Nanobody design against a Sporosarcina YpoC-like protein

The target was a YpoC-like domain-containing protein from Sporosarcina.

Target sequence: MDNSKPTVTKDQIMPYFDKWESLKPEIQQLYDLKQPNASEWMIIAIANYEELLQACAPVGGSDRRTKMEPLNGEERLQFIKDKLISPFALIQLSLLYTELRKKVSRFITN

Starting nanobody, numbered sequentially along the chain: QVQLVESGGGLVQVGGSLRLSCVVSGSVSSLPQLGWYRQAPGKRREMVADIWNNGNSFYAGSVKGRFTISRDNAKKTSYLQMNNVKPEDTGVYYCRLIPSGQYWGQGTQVTVSS

Predicted starting complex, target first:
Amino acid sequence: MDNSKPTVTKDQIMPYFDKWESLKPEIQQLYDLKQPNASEWMIIAIANYEELLQACAPVGGSDRRTKMEPLNGEERLQFIKDKLISPFALIQLSLLYTELRKKVSRFITN
Amino acid sequence: QVQLVESGGGLVQVGGSLRLSCVVSGSVSSLPQLGWYRQAPGKRREMVADIWNNGNSFYAGSVKGRFTISRDNAKKTSYLQMNNVKPEDTGVYYCRLIPSGQYWGQGTQVTVSS
């Protein structure tokens, strides 16, 4: 019986990471080809990131999203949203996903 | 203004099948992602499946291999075929459209009975 460790189930969060891993190369290709619809796909990836953050929220209590959220996550996410034309946005979003995966890995149960 | 209407819910026996539909109406020029979510009593809403306009689909681990999502872009409709249903599949099923923000349909109840 382990009451000190918050819980996050793999079935709830891994589909979001799987979706990101599939989105990333598609978006990279659109930026490489200078296709303007890269922004629509980035919007999907950002929404997926935000849903993933919400799925992680119960871990560690009512205000534990800050423990899971990457450093300066809201500010960095807003920068990404403001720069969707630039392929730099994909790089920055990838960093947010990578950092979130690392933080969440400490709380996974299953 | 966008509306999403789910249908096809109901009572289904364990191991049975059910097909849900979601029709999107209103002033939407494209549907890059159509998705299905579900909420069981006392639990948070969870992703079930989604499908993109490029044909890619993604599934929650708990439904992979049993559920199939599809879309008909001409009809602005998403379908969720639920096969080999289990008691844990019971809940209210919602569809969602991105990028229409956080708009959700009214939901359709699926109840799996033994």

Nothing was measured in the lab: all structures and outcomes were computed predictions.

Trial 1 introduced D50N into CDR2 of the starting nanobody, which served as the parent until a trial improved on it. We expected this variant to bind far more weakly than the parent. Asp50 had rested against the target's Lys19 and formed a salt bridge with it, whereas the variant could not be placed reliably on the target. Asparagine is about the same size but neutral, so the lost charge was the likely cause.

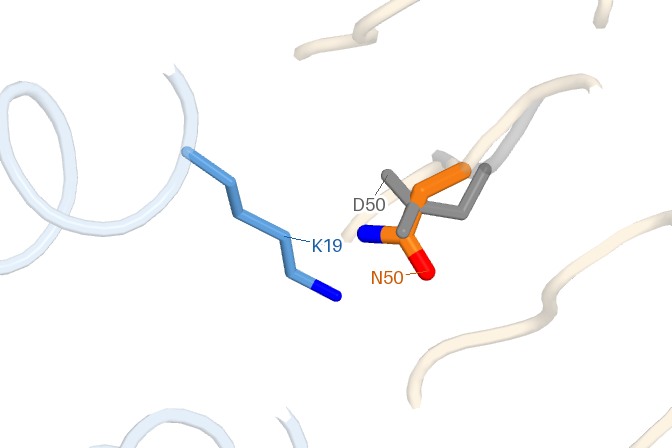
D50N beside the target's Lys19, with the variant laid onto the parent's pose, the old side chain in gray, the new one in orange and the target in blue. Here and below, any dashes link polar atoms that lie close in one sampled model; the text counts only contacts that most of the models share.

Trial 2 made F58H, also in CDR2, which was likely very detrimental to binding. Phe58 had lain against the target's Lys19 and Ser22, and with histidine no dependable binding position emerged. Histidine keeps a flat ring, but a smaller and more polar one that may have been a poor cover for the lysine's hydrocarbon stem.

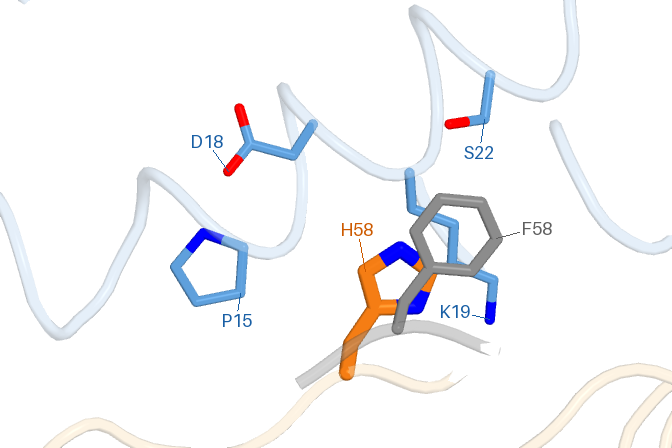
F58H with the target's Pro15, Asp18, Lys19 and Ser22.

Trial 3 tested N56K in CDR2, and on this prediction binding became stronger. Asn56 had only grazed the target's Glu26. The longer, positively charged lysine formed a salt bridge with it, and the binder's Trp52 also came into contact with that glutamate. The gain plausibly came from giving an acidic side chain a charged partner. The N56K variant became the parent.

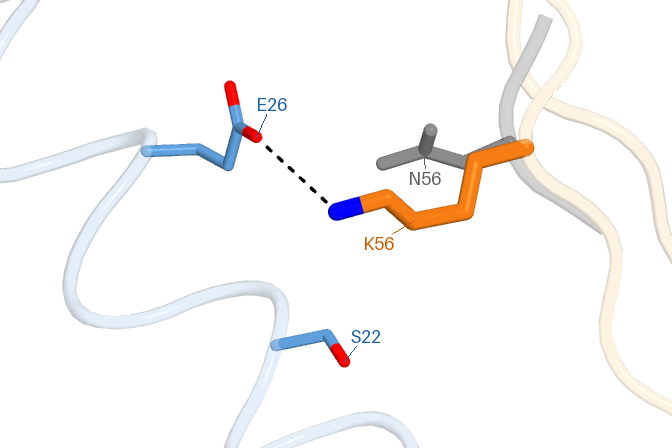
N56K with the target's Ser22 and Glu26.

In trial 4, grafting S30L onto the parent's CDR1 loosened its predicted grip. Ser30 had hydrogen-bonded to the target's Glu40, while leucine made only glancing contact. Leucine has no hydroxyl to offer a carboxylate, and its extra bulk apparently found nothing to compensate. Ser30 stayed.

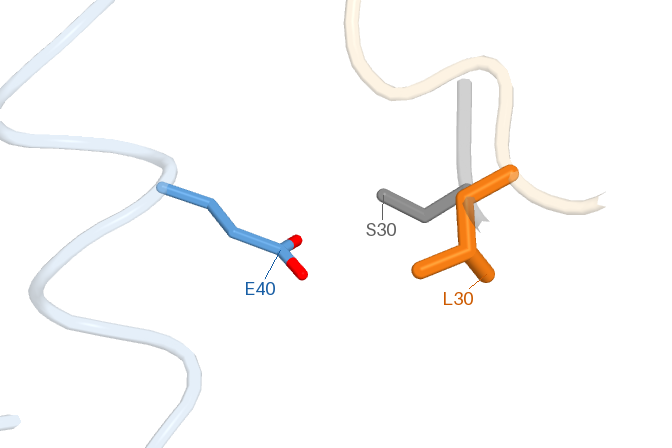
S30L with the target's Glu40.

Trial 5 made F58T, giving a much weaker predicted binder than the parent. The contacts of Phe58 with the target's Lys19 and Ser22 gave way to a complex too uncertain to interpret. Threonine is short, branched and polar, and probably could not cover the surface that the phenyl ring had.

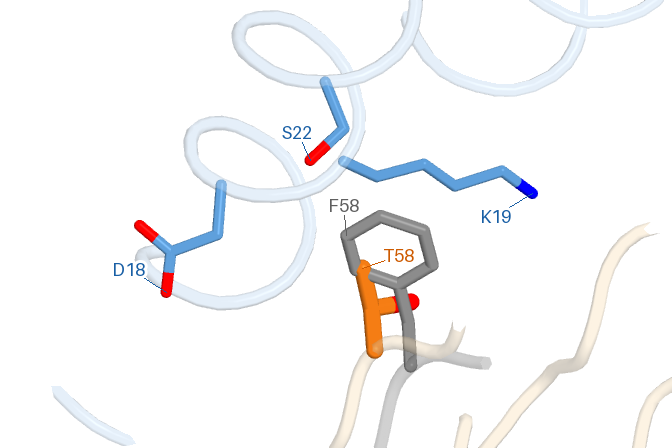
F58T with the target's Asp18, Lys19 and Ser22.

Trial 6 compared P99W, in CDR3, with the parent, and the prediction came out better. Pro99 had sat against the target's Ile43, but the tryptophan merely brushed Glu40. Elsewhere, the binder's Gln33 lost its hydrogen bond to Lys19, its Trp52 lost contact with Glu26, and its Arg96 came close to the like-charged Lys19. These contacts did not explain the gain, although removing proline's backbone constraint may have let the loop settle differently. P99W joined N56K in the parent.

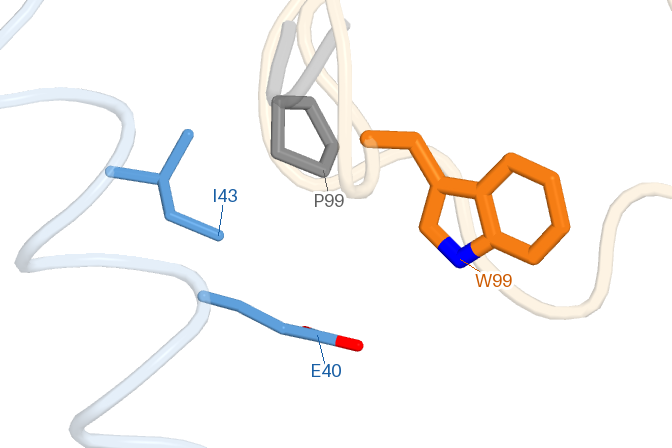
P99W with the target's Glu40 and Ile43.

Trial 7 introduced F58P, for which we expected far weaker binding than the parent's. Phe58 by then touched the target's Asp18, Lys19 and Ser22, and the proline variant had no trustworthy placement. Proline removes the projecting aromatic ring and also restricts the backbone, and either change could have contributed.

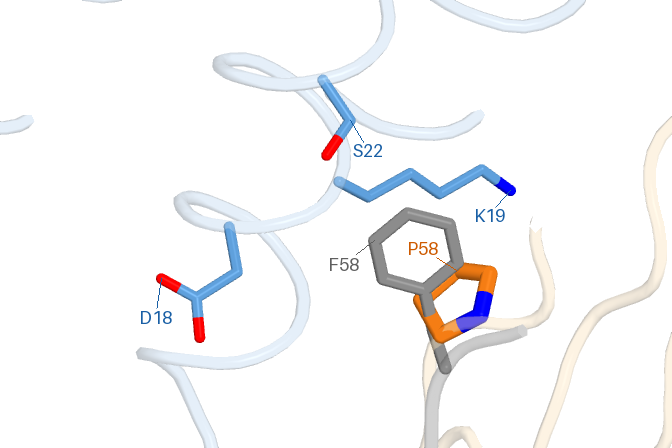
F58P with the target's Asp18, Lys19 and Ser22.

Trial 8 made I98K in CDR3, which was likely detrimental relative to the parent. Ile98 had made a hydrophobic contact with the target's Ile44. Lysine kept that contact, reached Ala47 and formed a salt bridge with Glu51, but it also lay near the positive Lys19. The binder's Lys56 traded its salt bridge with Glu26 for a hydrogen bond to Ser22, its Trp99 gained a hydrogen bond to Glu40, and its Arg96 moved away from Lys19. The new polar contacts apparently did not make up for putting a charge on a nonpolar patch and disturbing the Glu26 pairing.

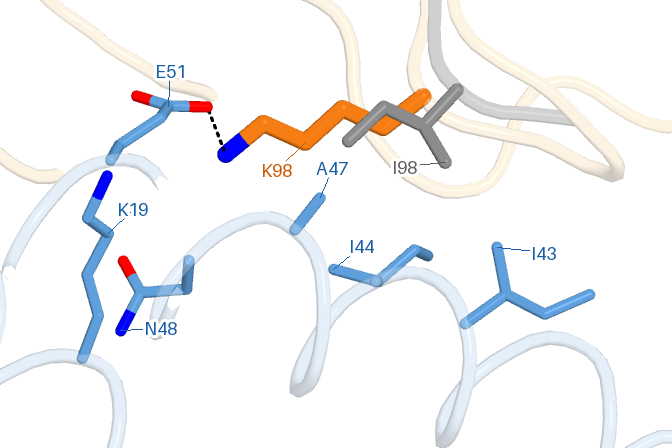
I98K with the target's Lys19, Ile43, Ile44, Ala47, Asn48 and Glu51.

Trial 9 tested D50P, which on this prediction made binding much weaker. The parent's Asp50 had a salt bridge with the target's Lys19, while the variant's position on the target was left unresolved. Proline may have strained the backbone, but it shared with asparagine the lack of a negative charge, the simplest explanation for both results.

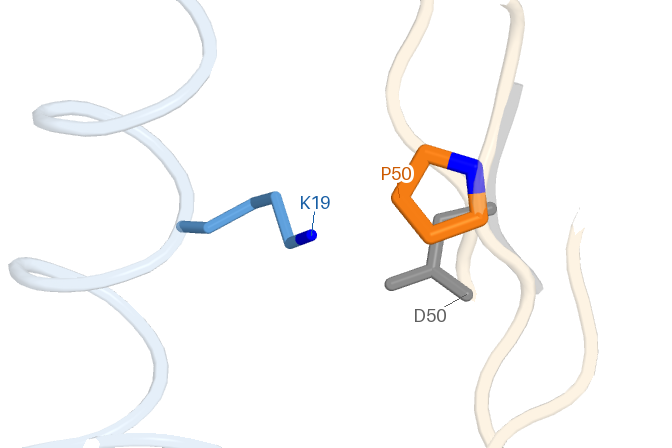
D50P beside the target's Lys19, with the variant laid onto the parent's pose.

In trial 10, grafting Y59V onto the parent's CDR2 improved its predicted grip. Tyr59 had only skimmed the target's Pro15, and valine made no consistent contact at all. In the binder's framework, however, Met47 came to lie against Pro15 and Tyr16, and Arg44 gained a hydrogen bond to the backbone of Ala55. Meanwhile the binder's Pro32 lost contact with the target's Trp41 and Ile44, and its Phe58 with Ser22. The benefit therefore seemed indirect, perhaps because the smaller side chain let the nanobody sit differently. Y59V was carried forward with N56K and P99W.

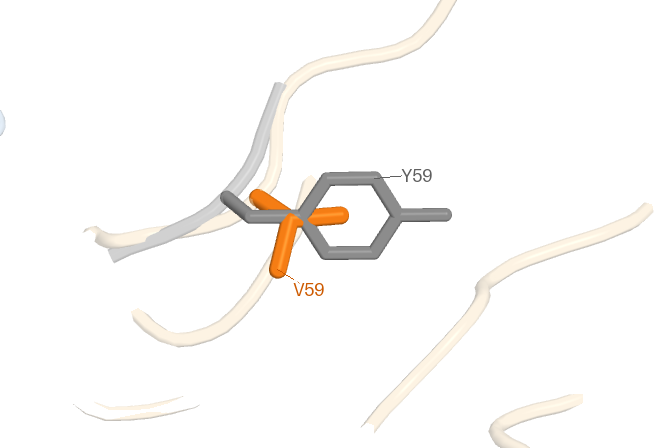
Y59V, with the old binder laid onto the new pose and no target residue close enough to be drawn.

Trial 11 made F58L, yielding a far weaker predicted binder than the parent. Phe58 now spanned the target's Pro15, Asp18 and Lys19, and leucine retained Asp18 and Lys19 but missed Pro15. The binder's Trp52 also lost Ser22 and its Asn53 lost a hydrogen bond to Trp41, although its Gln33 regained one to Lys19. Hydrophobicity alone did not seem sufficient at this position.

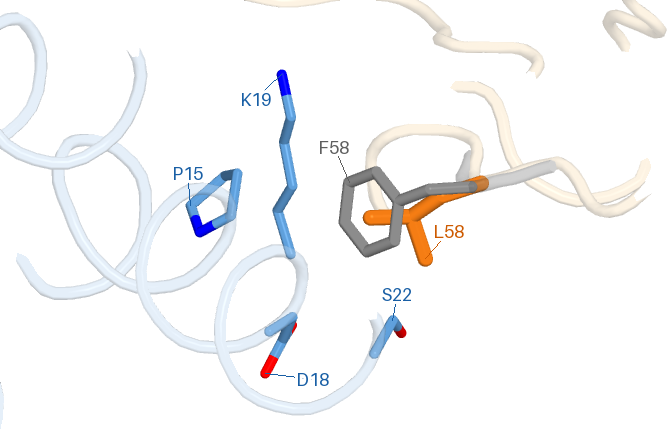
F58L with the target's Pro15, Asp18, Lys19 and Ser22.

Trial 12 set W52V, in CDR2, against the parent, and the prediction was far worse. Trp52 had stretched across the target's Lys19, Ser22, Leu23 and Trp41, of which valine reached only Trp41. The binder's Met47 lost Pro15 and Tyr16, and its Arg44 lost the bond to Ala55. In exchange, its Gln33 hydrogen-bonded to Lys19, and its Lys56 and Phe58 engaged Ser22. The broad indole ring had probably filled the space between target helices and steadied the whole arrangement.

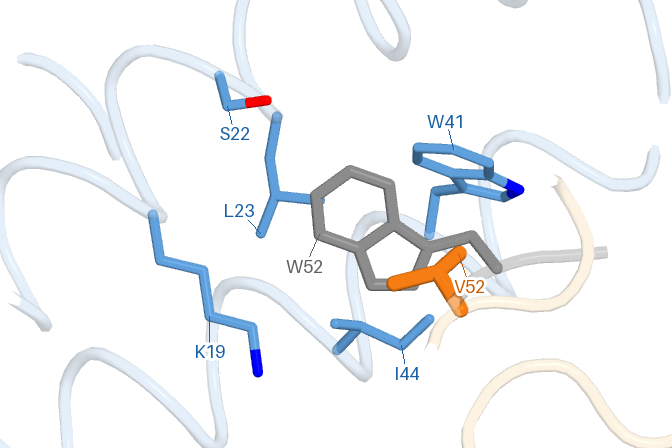
W52V with the target's Lys19, Ser22, Leu23, Trp41 and Ile44.

Trial 13 introduced W52L, and we expected binding to be much weaker than the parent's. Leucine touched the target's Trp41 and Ile44 but gave up tryptophan's contacts with Lys19, Ser22 and Leu23. The same framework contacts disappeared as with valine, and the binder's Gln33 and Lys56 again hydrogen-bonded to Lys19 and Ser22, respectively. Even this larger aliphatic side chain appeared too small to replace the indole.

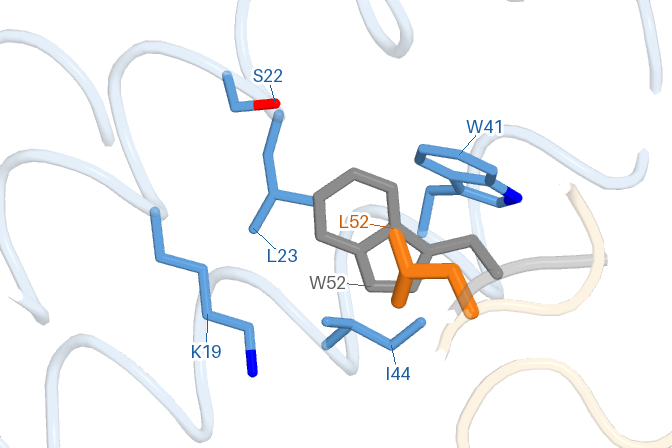
W52L with the target's Lys19, Ser22, Leu23, Trp41 and Ile44.

Trial 14 made P32E in CDR1, which was likely very harmful to binding. Pro32 had rested against the target's Glu40, so the mutation put one negative charge beside another. The hydrogen bonds from the binder's Ser30 to Glu40 and from its Asn53 to Trp41 both vanished. Repulsion was the probable cause, perhaps compounded by the loss of proline's rigidity.

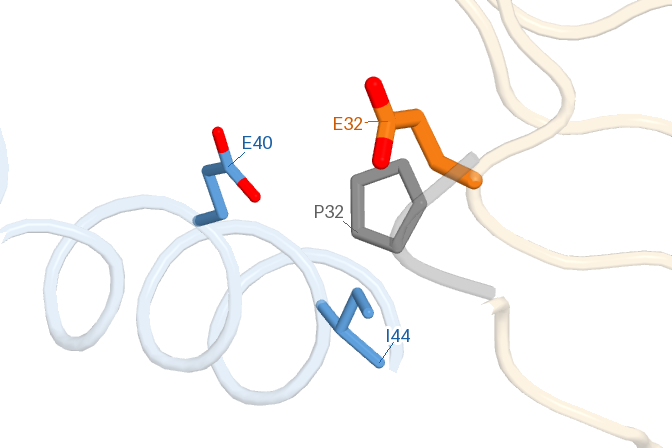
P32E with the target's Glu40 and Ile44.

Trial 15 tested I98R, which on this prediction weakened binding greatly. Ile98 had nestled against the target's Ile43 and Ile44, whereas arginine left both for Ala47. The binder's Trp52 gained the target's Ile44 but lost Ser22, and its Ser30 and Pro32 both lost Glu40. As with lysine, a long, charged side chain seemed ill suited to this hydrophobic spot.

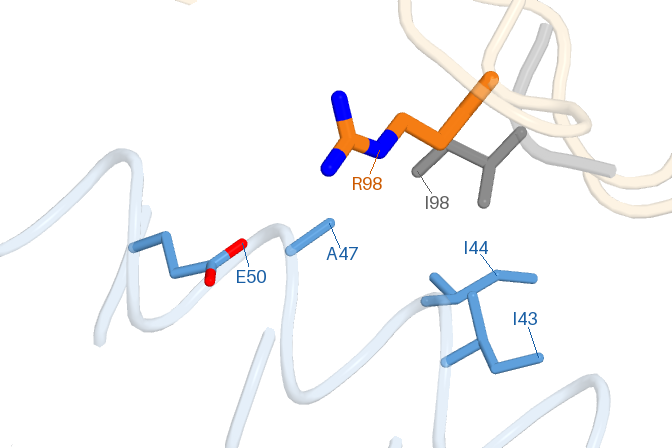
I98R with the target's Ile43, Ile44, Ala47 and Glu50.

In trial 16, grafting F58M onto the parent greatly loosened its predicted grip. Like leucine, methionine kept phenylalanine's contacts with the target's Asp18 and Lys19 but not Pro15, and the binder's Gln33 regained its hydrogen bond to Lys19. The penalty was large for so modest a change in contacts, suggesting that the flat, rigid shape of the ring mattered.

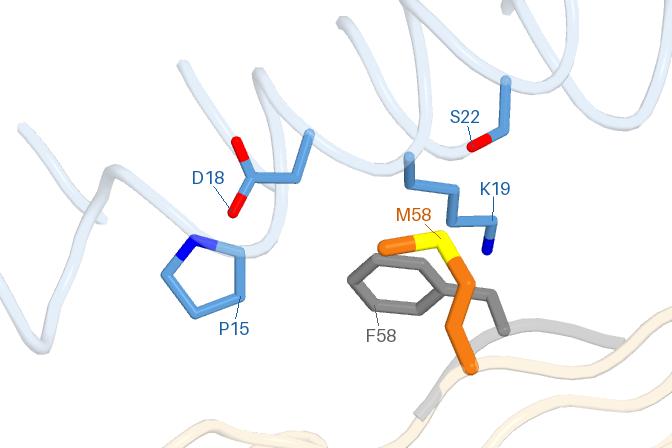
F58M with the target's Pro15, Asp18, Lys19 and Ser22.

The best design overall was the one from trial 10, carrying N56K, Y59V and P99W. It was predicted to bind far better than the starting nanobody, with a confidently modelled interface.

Final nanobody sequence: QVQLVESGGGLVQVGGSLRLSCVVSGSVSSLPQLGWYRQAPGKRREMVADIWNNGKSFVAGSVKGRFTISRDNAKKTSYLQMNNVKPEDTGVYYCRLIWSGQYWGQGTQVTVSS

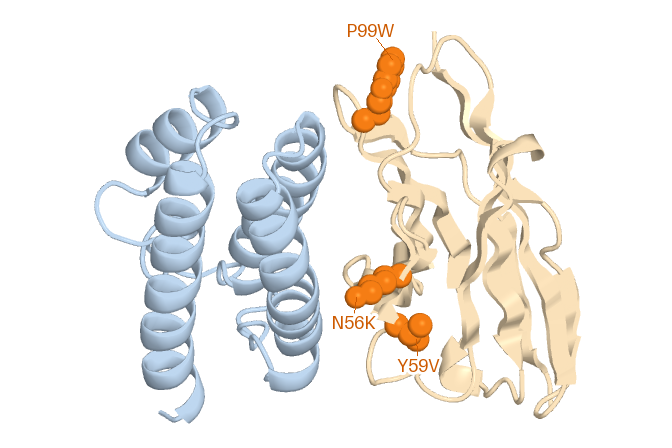
The final complex, with the target in pale blue, the binder in pale orange and the side chains that differ from the start as orange spheres.

The predictions favored a binder whose CDR2 surrounded the target's Lys19 with a negative charge and large aromatic rings. Asp50 supplied the salt bridge, Trp52 spanned Lys19, Ser22, Leu23 and Trp41, and Phe58 covered Pro15, Asp18 and Lys19. Every replacement tried at these binder positions was far worse, although other acidic or large aromatic residues were not tested. Nearby, a lysine at binder position 56 was favored as a partner for the target's Glu26.

Around the target's Glu40, the predictions favored a small hydrogen-bond donor at binder position 30 and the uncharged proline at 32, and its Ile43 and Ile44 were best served by the nonpolar Ile98. Valine at binder position 59 and tryptophan at 99 were also favored, though neither through a clear contact of its own. Further contacts in the final model were never probed by mutation, including the binder's Tyr37 and Arg96 with Glu51, its Arg44 with the backbone of Gln54, Ala55 and Ala57, and its Met47 with Pro15, Tyr16 and Lys19.

The changes to avoid in the binder, on these predictions, were neutralizing Asp50, shrinking the rings at 52 or 58, replacing the hydroxyl at 30 with a hydrophobic group, putting an acid at 32, and placing a positive charge at 98, even one able to form a salt bridge of its own.